Mutating an antibody Fv against a DUF4265 domain protein

The target is a DUF4265 domain-containing protein from Actinomycetes. The site is a patch of strands and loops, plus part of a helix, with acidic and basic side chains close together.

Target sequence: MTAESRDVPNALLQRLVGDRMYSVEFVLNDYVQLRFDGPPGGSPVTLNSYVWPTVDCGERVWHEADLGYADALRRLVPGTVGSTSEDTGAGIQIFLDTGSVTIHPKLEEVHVEIAEIMGFADGSWTVWRPAEGSFDDLA

Starting Fv: VH: QVQLVQSGAEVKKPGASVKVSCKASGYTFEDYYLHWVRQAPGQGLEWMGRIRVELPIPKYAPRLQDRVTMTRDTSTSTVYMELSSLRSEDTAVYYCARLPEEESSYWGQGTTVTVSS VL: DVVMTQSPLSLPVTLGQPASISCKSSQSLLKSGGYTSLNWFQQRPGQSPRRLIYEVSNRDSGVPDRFSGSGSGTDFTLKISRVEAEDVGVYYCMQTVGDLRTFGQGTRLEIK

Predicted starting complex, target first:
């Protein structure tokens, strides 16, 4: 046991392992939508980030305000999910062979929900909110 | 101008720990990974791990992961590498490095750690 | 674990002549987006290492154009078109696929 971890297990995020992140969409300059496909014939899974994620690309971290942020996101696509994590203090992370995406806002950046994942074949979905679960540090 | 300045040489006994620092300047500390690489006398380079400074998130070489800890202090722009349960084969020069793609790379000057009885 | 194998391990070269160093990986270094994660480093005697090349063929700033990198998949080459006295040292390849990094054993370049 990592004695420092008290988060809910990342049961839904880890379903993405092995899937391909095939699309990144800037929606109304308001949020980012990430889309994943897996087995042929299945529906894509969608992860909406209602805050600007940070991007690890090229051994550097890119923030939304950085010149080149959109280029960094584009370079992640397509990317194969190698692992995921969900930890208080580190947020939601998706590790691709092309880099990684991290959703861990500051409290002042959150106006509604933080993120939402949906589209699993069994109908599963969840929403991440400040002051609960993996974002308990944002109270 | 980017600089990585490491702490001074250390002499340690087997079984002790050593903590080497790497102070960064000239760039936005939180935006980059820092790597640790060591080199035993007359030997090649061995990657020890890297740390994503922002969160921080270390990743370690599997061979060392039970003995190495990497941390950072954003208020001093400093990364630390601590190696425990030292053995004579840990005698090496230890380097920190910033290795971004599409930008200049930089290395610290190296820190000699000698483990002897 | 990705194993990186360099050859030759010792490379004596005449000044002004070309040099070629091979690096082979135990698995493909190609990532999903089409990028290949292979870097080259130089270490001159008594100095810290420096990166020469990232992503197979891109020279770091300040690296002379006599250094070039090529290759794909599992086979990579560093070439020096005209070796100069300052090129003496040990050259390392390093893979950067995923979270881990692995250096090759090094190739010692010496002037005959």
């Amino acid at each position: 046991m990592t004695a420092e971890s008290r988060d809910v297990p990342n049961a839904l995020l880890q379903r993405l392992v092995g899937d391909r992140m095939y699309s990144v969409e800037f929606v109304l300059n308001d949020y980012v939508q990430l889309r994943f496909d897996g087995p042929p014939g299945g529906s894509p899974v969608t992860l909406n980030s209602y805050v600007w994620p940070t991007v690890d690309c090229g051994e550097r971290v890119w923030h939304e305000a950085d010149l080149g942020y959109a280029d960094a996101l584009r370079r992640l696509v397509p990317g194969t999910v190698g692992s995921t994590s969900e930890d208080t203090g580190a947020g939601i992370q998706i590790f691709l062979d092309t880099g990684s995406v991290t959703i861990h806002p500051k409290l002042e950046e959150v106006h509604v929900e933080i993120a939402e994942i949906m589209g699993f074949a069994d109908g599963s979905w969840t929403v991440w909110r400040p002051a609960e679960g993996s974002f308990d540090d944002l109270a | 101008q980017v600089q990585l300045v490491q702490s001074g040489a250390e002499v340690k006994k087997p079984g002790a720990s050593v903590k080497v620092s790497c102070k960064a300047s000239g760039y936005t500390f939180e935006d980059y990974y820092l790597h640790w690489v060591r080199q035993a006398p007359g030997q090649g380079l061995e990657w020890m791990g890297r740390i994503r400074v922002e969160l921080p998130i270390p990743k370690y070489a599997p061979r060392l992961q039970d003995r190495v800890t990497m941390t950072r202090d954003t208020s001093t722009s400093t990364v630390y590498m601590e190696l425990s349960s030292l053995r004579s084969e840990d005698t090496a020069v230890y380097y920190c490095a910033r290795l971004p793609e599409e930008e200049s790379s930089y290395w610290g000057q190296g820190t000699t750690v000698t483990v002897s009885s | 674990d990705v194993v990186m194998t360099q050859s030759p391990l010792s490379l004596p070269v005449t000044l002004g002549q070309p040099a070629s160093i091979s690096c082979k990986s135990s698995q493909s270094l190609l990532k999903s987006g089409g990028y290949t994660s292979l870097n080259w480093f130089q270490q001159r005697p008594g100095q810290s290492p420096r990166r020469l090349i990232y992503e197979v063929s891109n020279r770091d700033s300040g690296v002379p154009d006599r250094f070039s990198g090529s290759g794909s998949g599992t086979d990579f080459t560093l070439k020096i078109s005209r070796v100069e006295a300052e090129d003496v040292g040990v050259y390392y390849c390093m893979q950067t696929v995923g979270d881990l990094r692995t250096f090759g054993q090094g190739t010692r370049l010496e002037i005959k």

Every structure and binding outcome here comes from prediction, and nothing has been measured. Numbering runs sequentially along each chain, without an antibody scheme, and residues called heavy or light belong to the binder.

At the start, the heavy chain covers the target stretch from D56 to H63, light CDR1 reaches target T80 and D97, and both chains meet target E59 and R75. Each mutant is built on the baseline, meaning the best design so far.

With heavy P100A in CDR3, the binder is predicted to outbind the starting design. The proline only grazes target G58 and E59, and alanine does the same while also brushing R60. Those contacts hardly explain the gain, though losing the proline ring may let the loop settle more comfortably. This mutant becomes the baseline.

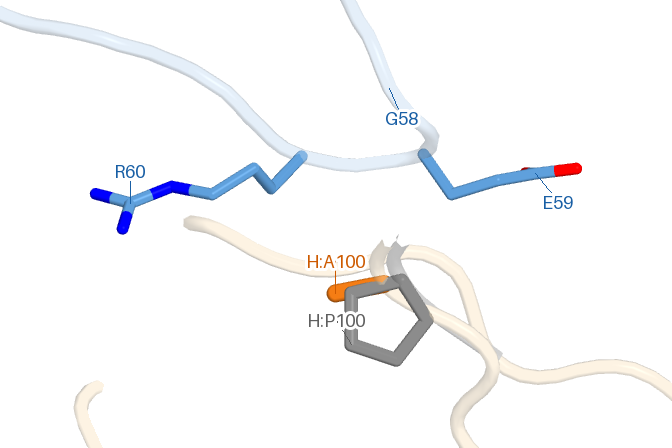
Heavy P100A beside target G58, E59 and R60, with the old side chain gray, the new one orange and target residues blue. Only one of the repeated predictions is pictured each time, with dashes for its possible hydrogen bonds; the text counts only contacts that most of the models share.

Next comes heavy Y33E in CDR1, which is modeled to impair binding severely. The tyrosine hydrogen bonds to target D56 and lies against D56 and E59. Glutamate gives that up and puts a negative charge beside both carboxylates, a likely source of repulsion. A new contact between heavy K59 and target F95 does not compensate, and the tyrosine stays.

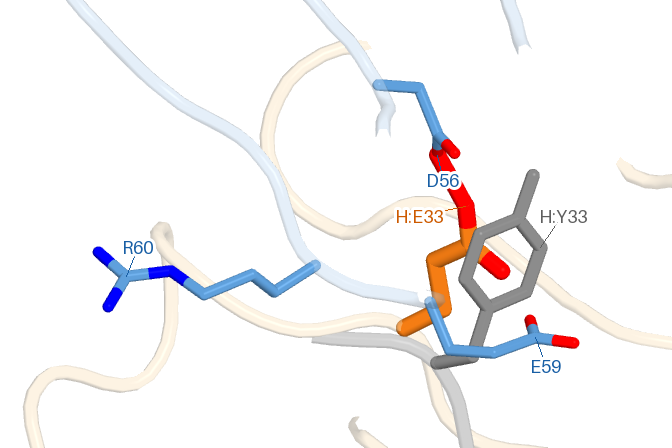
Heavy Y33E with target D56, E59 and R60.

Relative to the baseline, heavy A100K makes the Fv a much poorer predicted binder. Where alanine skims target G58 through R60, lysine presses against R60. A long, positive side chain probably fits badly next to that arginine, so alanine is kept.

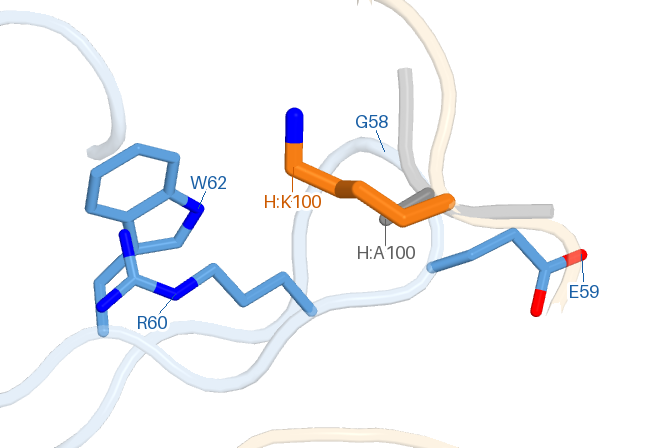
Heavy A100K with target G58, E59, R60 and W62.

By the model's reckoning, the light Y35P mutant binds about as well as the baseline. This CDR1 tyrosine rests against target R75, whereas proline has no consistent contact, which suggests that the ring contributes little. The mutation is not carried forward.

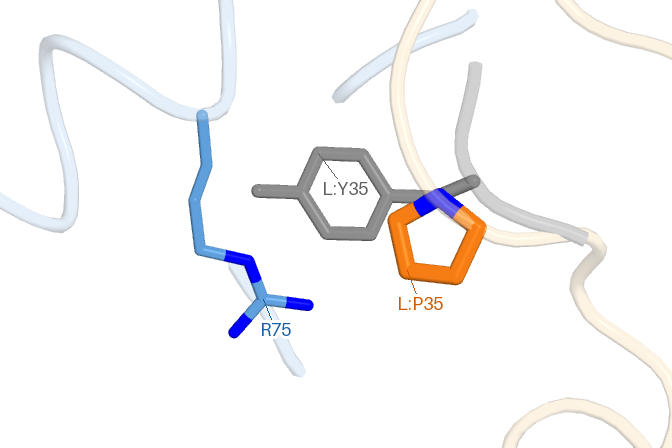
Light Y35P with target R75.

With heavy R52Q in CDR2, the binder is expected to outperform the baseline. Arginine forms a salt bridge with target D56 and touches V61, and glutamine keeps only the V61 contact. Meanwhile heavy Y33 gains a backbone hydrogen bond with target E59 and packing against R60, although heavy D31 loses a hydrogen bond to target H63. The smaller residue may let heavy Y33 seat better. This is the new baseline.

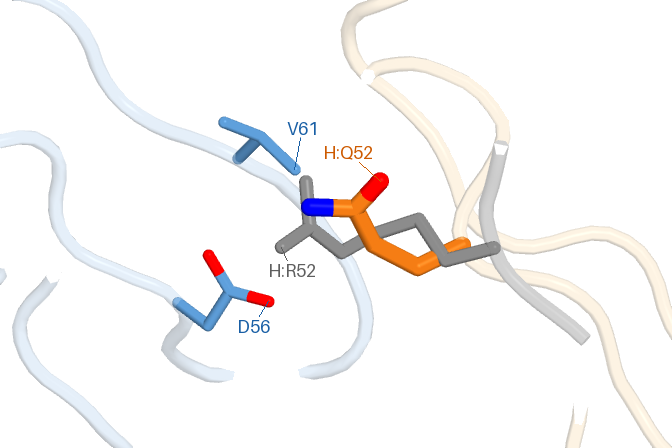
Heavy R52Q with target D56 and V61.

The mutation modeled next is heavy L55R, also in CDR2, and it appears to leave binding about unchanged. Leucine scarcely reaches target Q93, while arginine hydrogen bonds to the backbone of target A90. Elsewhere, heavy Y33 and R50 pick up target G58 as heavy E101 lets go of it, and heavy Y33 comes off target R60. The gains and losses may cancel, and leucine stays.

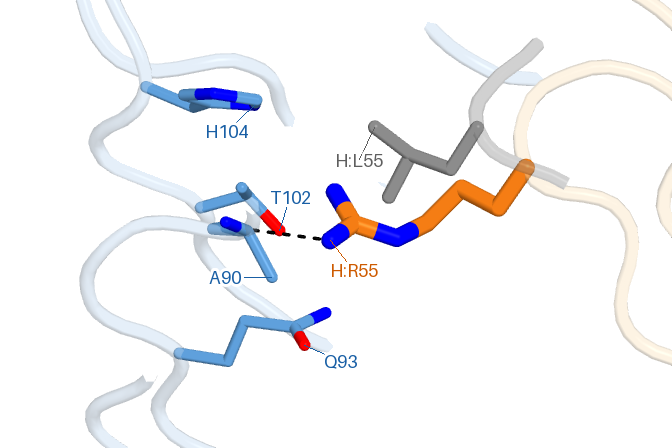
Heavy L55R with target A90, Q93, T102 and H104.

Compared with the baseline, light S32W gives far weaker predicted binding. This CDR1 serine sits against target G79 and hydrogen bonds to T80 and D97, with a backbone hydrogen bond to D97 as well. Tryptophan trades all of that for packing on target P78, presumably because it is too bulky for this polar spot. It is dropped.

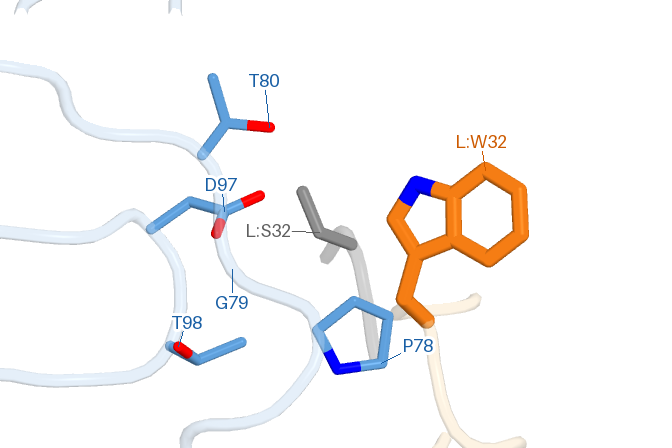
Light S32W with target P78, G79, T80, D97 and T98.

The model rates the heavy E101D mutant roughly level with the baseline. The shorter acid in CDR3 keeps the backbone hydrogen bond and packing with target G58 but loses the salt bridge to R75, so that bridge seems dispensable. The baseline keeps glutamate.

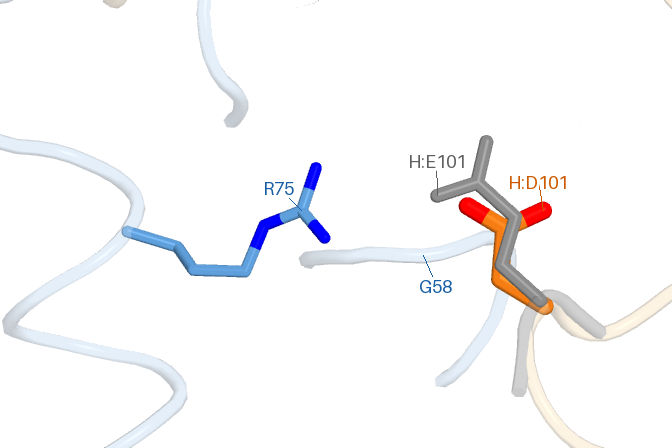
Heavy E101D with target G58 and R75.

With light S32R in place, the binder is predicted to underperform the baseline. Arginine still hydrogen bonds to target T80, but it merely leans on D97 and loses G79. An opposite charge near D97 is apparently no substitute for the close hydrogen bonding of serine, which is retained.

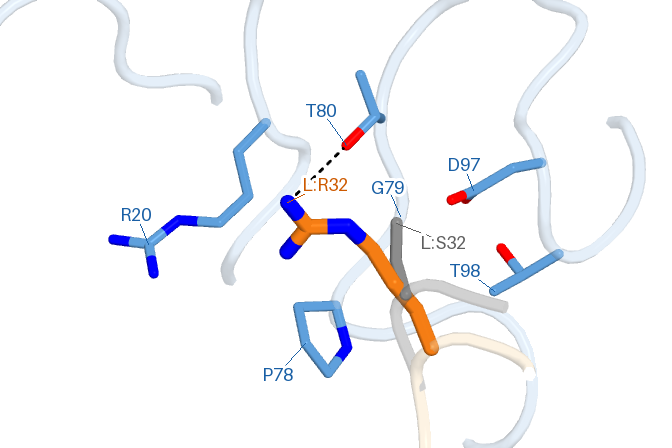
Light S32R with target residues including G79, T80 and D97.

Modeling light G33N, in CDR1, points to enhanced binding. Glycine offers only a backbone hydrogen bond with target P78. Asparagine preserves it, adds a hydrogen bond to the backbone of target R75 and rests against T98, which light K31 now touches too. The gain plausibly comes from extending the loop's hold at no cost to its existing bonds. This mutant becomes the baseline.

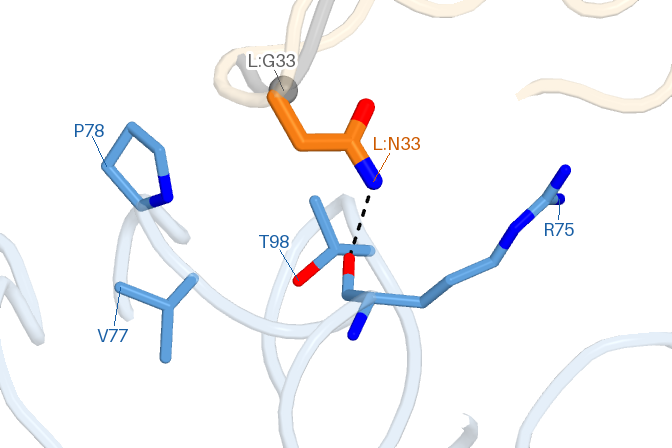
Light G33N with target R75, V77, P78 and T98.

Relative to that baseline, heavy E103Q in CDR3 yields a roughly equivalent binder in the prediction. The salt bridge with target R60 fades to a glancing contact, while light K31 gains packing on target D97. Either the bridge is worth little or the new contact offsets it. The mutation is not kept.

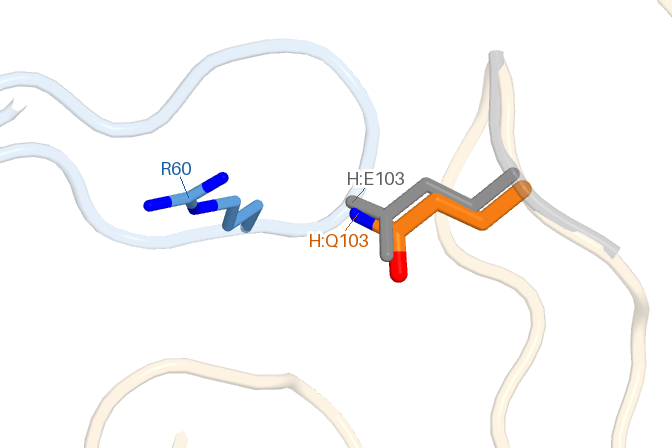
Heavy E103Q with target R60.

By the model's reckoning, heavy Y33E on the current baseline is a weaker binder. Glutamate still touches target E59, but it loses the tyrosine's hydrogen bonds to D56 and the E59 backbone, along with packing on D56 and R60. Heavy Q52 also loses a hydrogen bond it makes to target D56 in this baseline. Crowding of negative charges again looks responsible in part, despite new heavy CDR2 contacts with target Q93, F95 and H104. Tyrosine stays.

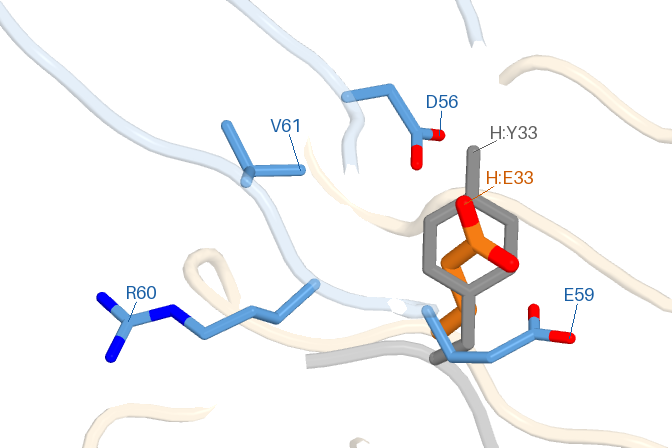
Heavy Y33E with target D56, E59, R60 and V61.

With light Y35L in place, the binder is predicted to match the baseline. Leucine only brushes target R75, where tyrosine lies against it. As with proline, losing the ring seems to cost little, and the baseline is unchanged.

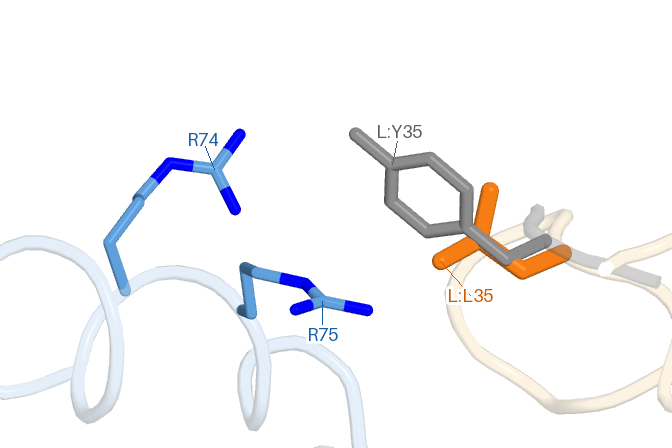
Light Y35L with target R74 and R75.

Modeled on the current baseline, heavy E101D appears to leave binding essentially unaffected. Here glutamate already lacks the bridge to target R75, and both acids make the same backbone hydrogen bond and packing with target G58. The mutation is not adopted.

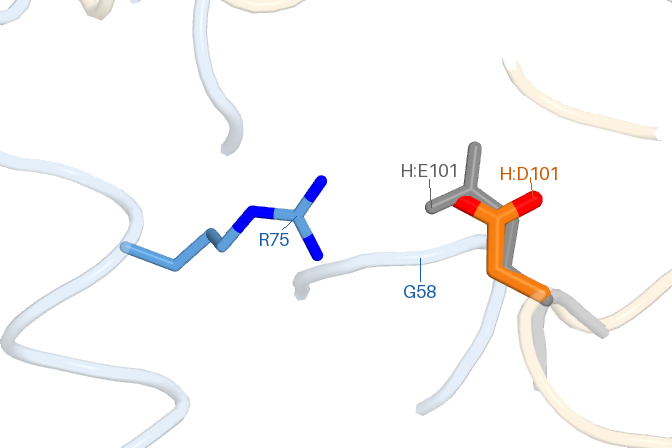
Heavy E101D with target G58 and R75.

The best design overall carries heavy P100A, heavy R52Q and light G33N. It is predicted to bind far better than the starting Fv, and its interface is modeled with confidence.

Final Fv: VH: QVQLVQSGAEVKKPGASVKVSCKASGYTFEDYYLHWVRQAPGQGLEWMGRIQVELPIPKYAPRLQDRVTMTRDTSTSTVYMELSSLRSEDTAVYYCARLAEEESSYWGQGTTVTVSS VL: DVVMTQSPLSLPVTLGQPASISCKSSQSLLKSNGYTSLNWFQQRPGQSPRRLIYEVSNRDSGVPDRFSGSGSGTDFTLKISRVEAEDVGVYYCMQTVGDLRTFGQGTRLEIK

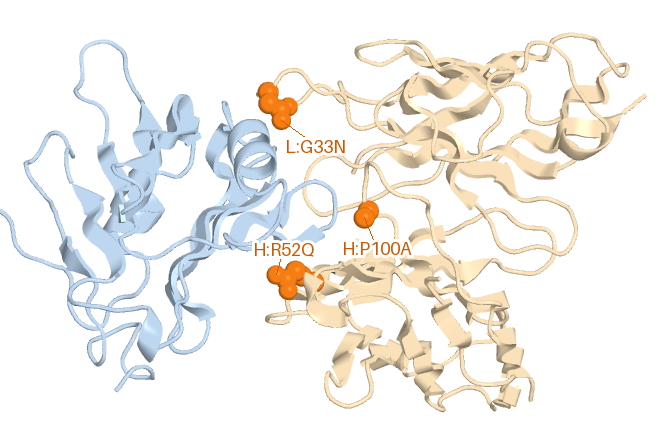
The whole final complex, with the target pale blue, the binder pale orange and the side chains of heavy A100, heavy Q52 and light N33 as orange spheres.

For this target, the predictions favor a hold on two patches. At target D56 to V61, they favor tyrosine at heavy 33, glutamine over arginine at heavy 52 and a small alanine at heavy 100. Heavy H35, heavy R50 and light R101 also engage target E59, though no mutant tests them. Around target P78 to T80, D97 and T98, they favor compact hydrogen bonding side chains, with serine at light 32 and asparagine at light 33.

Light 35 and heavy 55, 101 and 103 tolerate the substitutions tried, while the salt bridges from heavy E102 and light E55 to target R75 remain untested. The predictions argue against an acid at heavy 33, lysine at heavy 100 and bulky residues at light 32.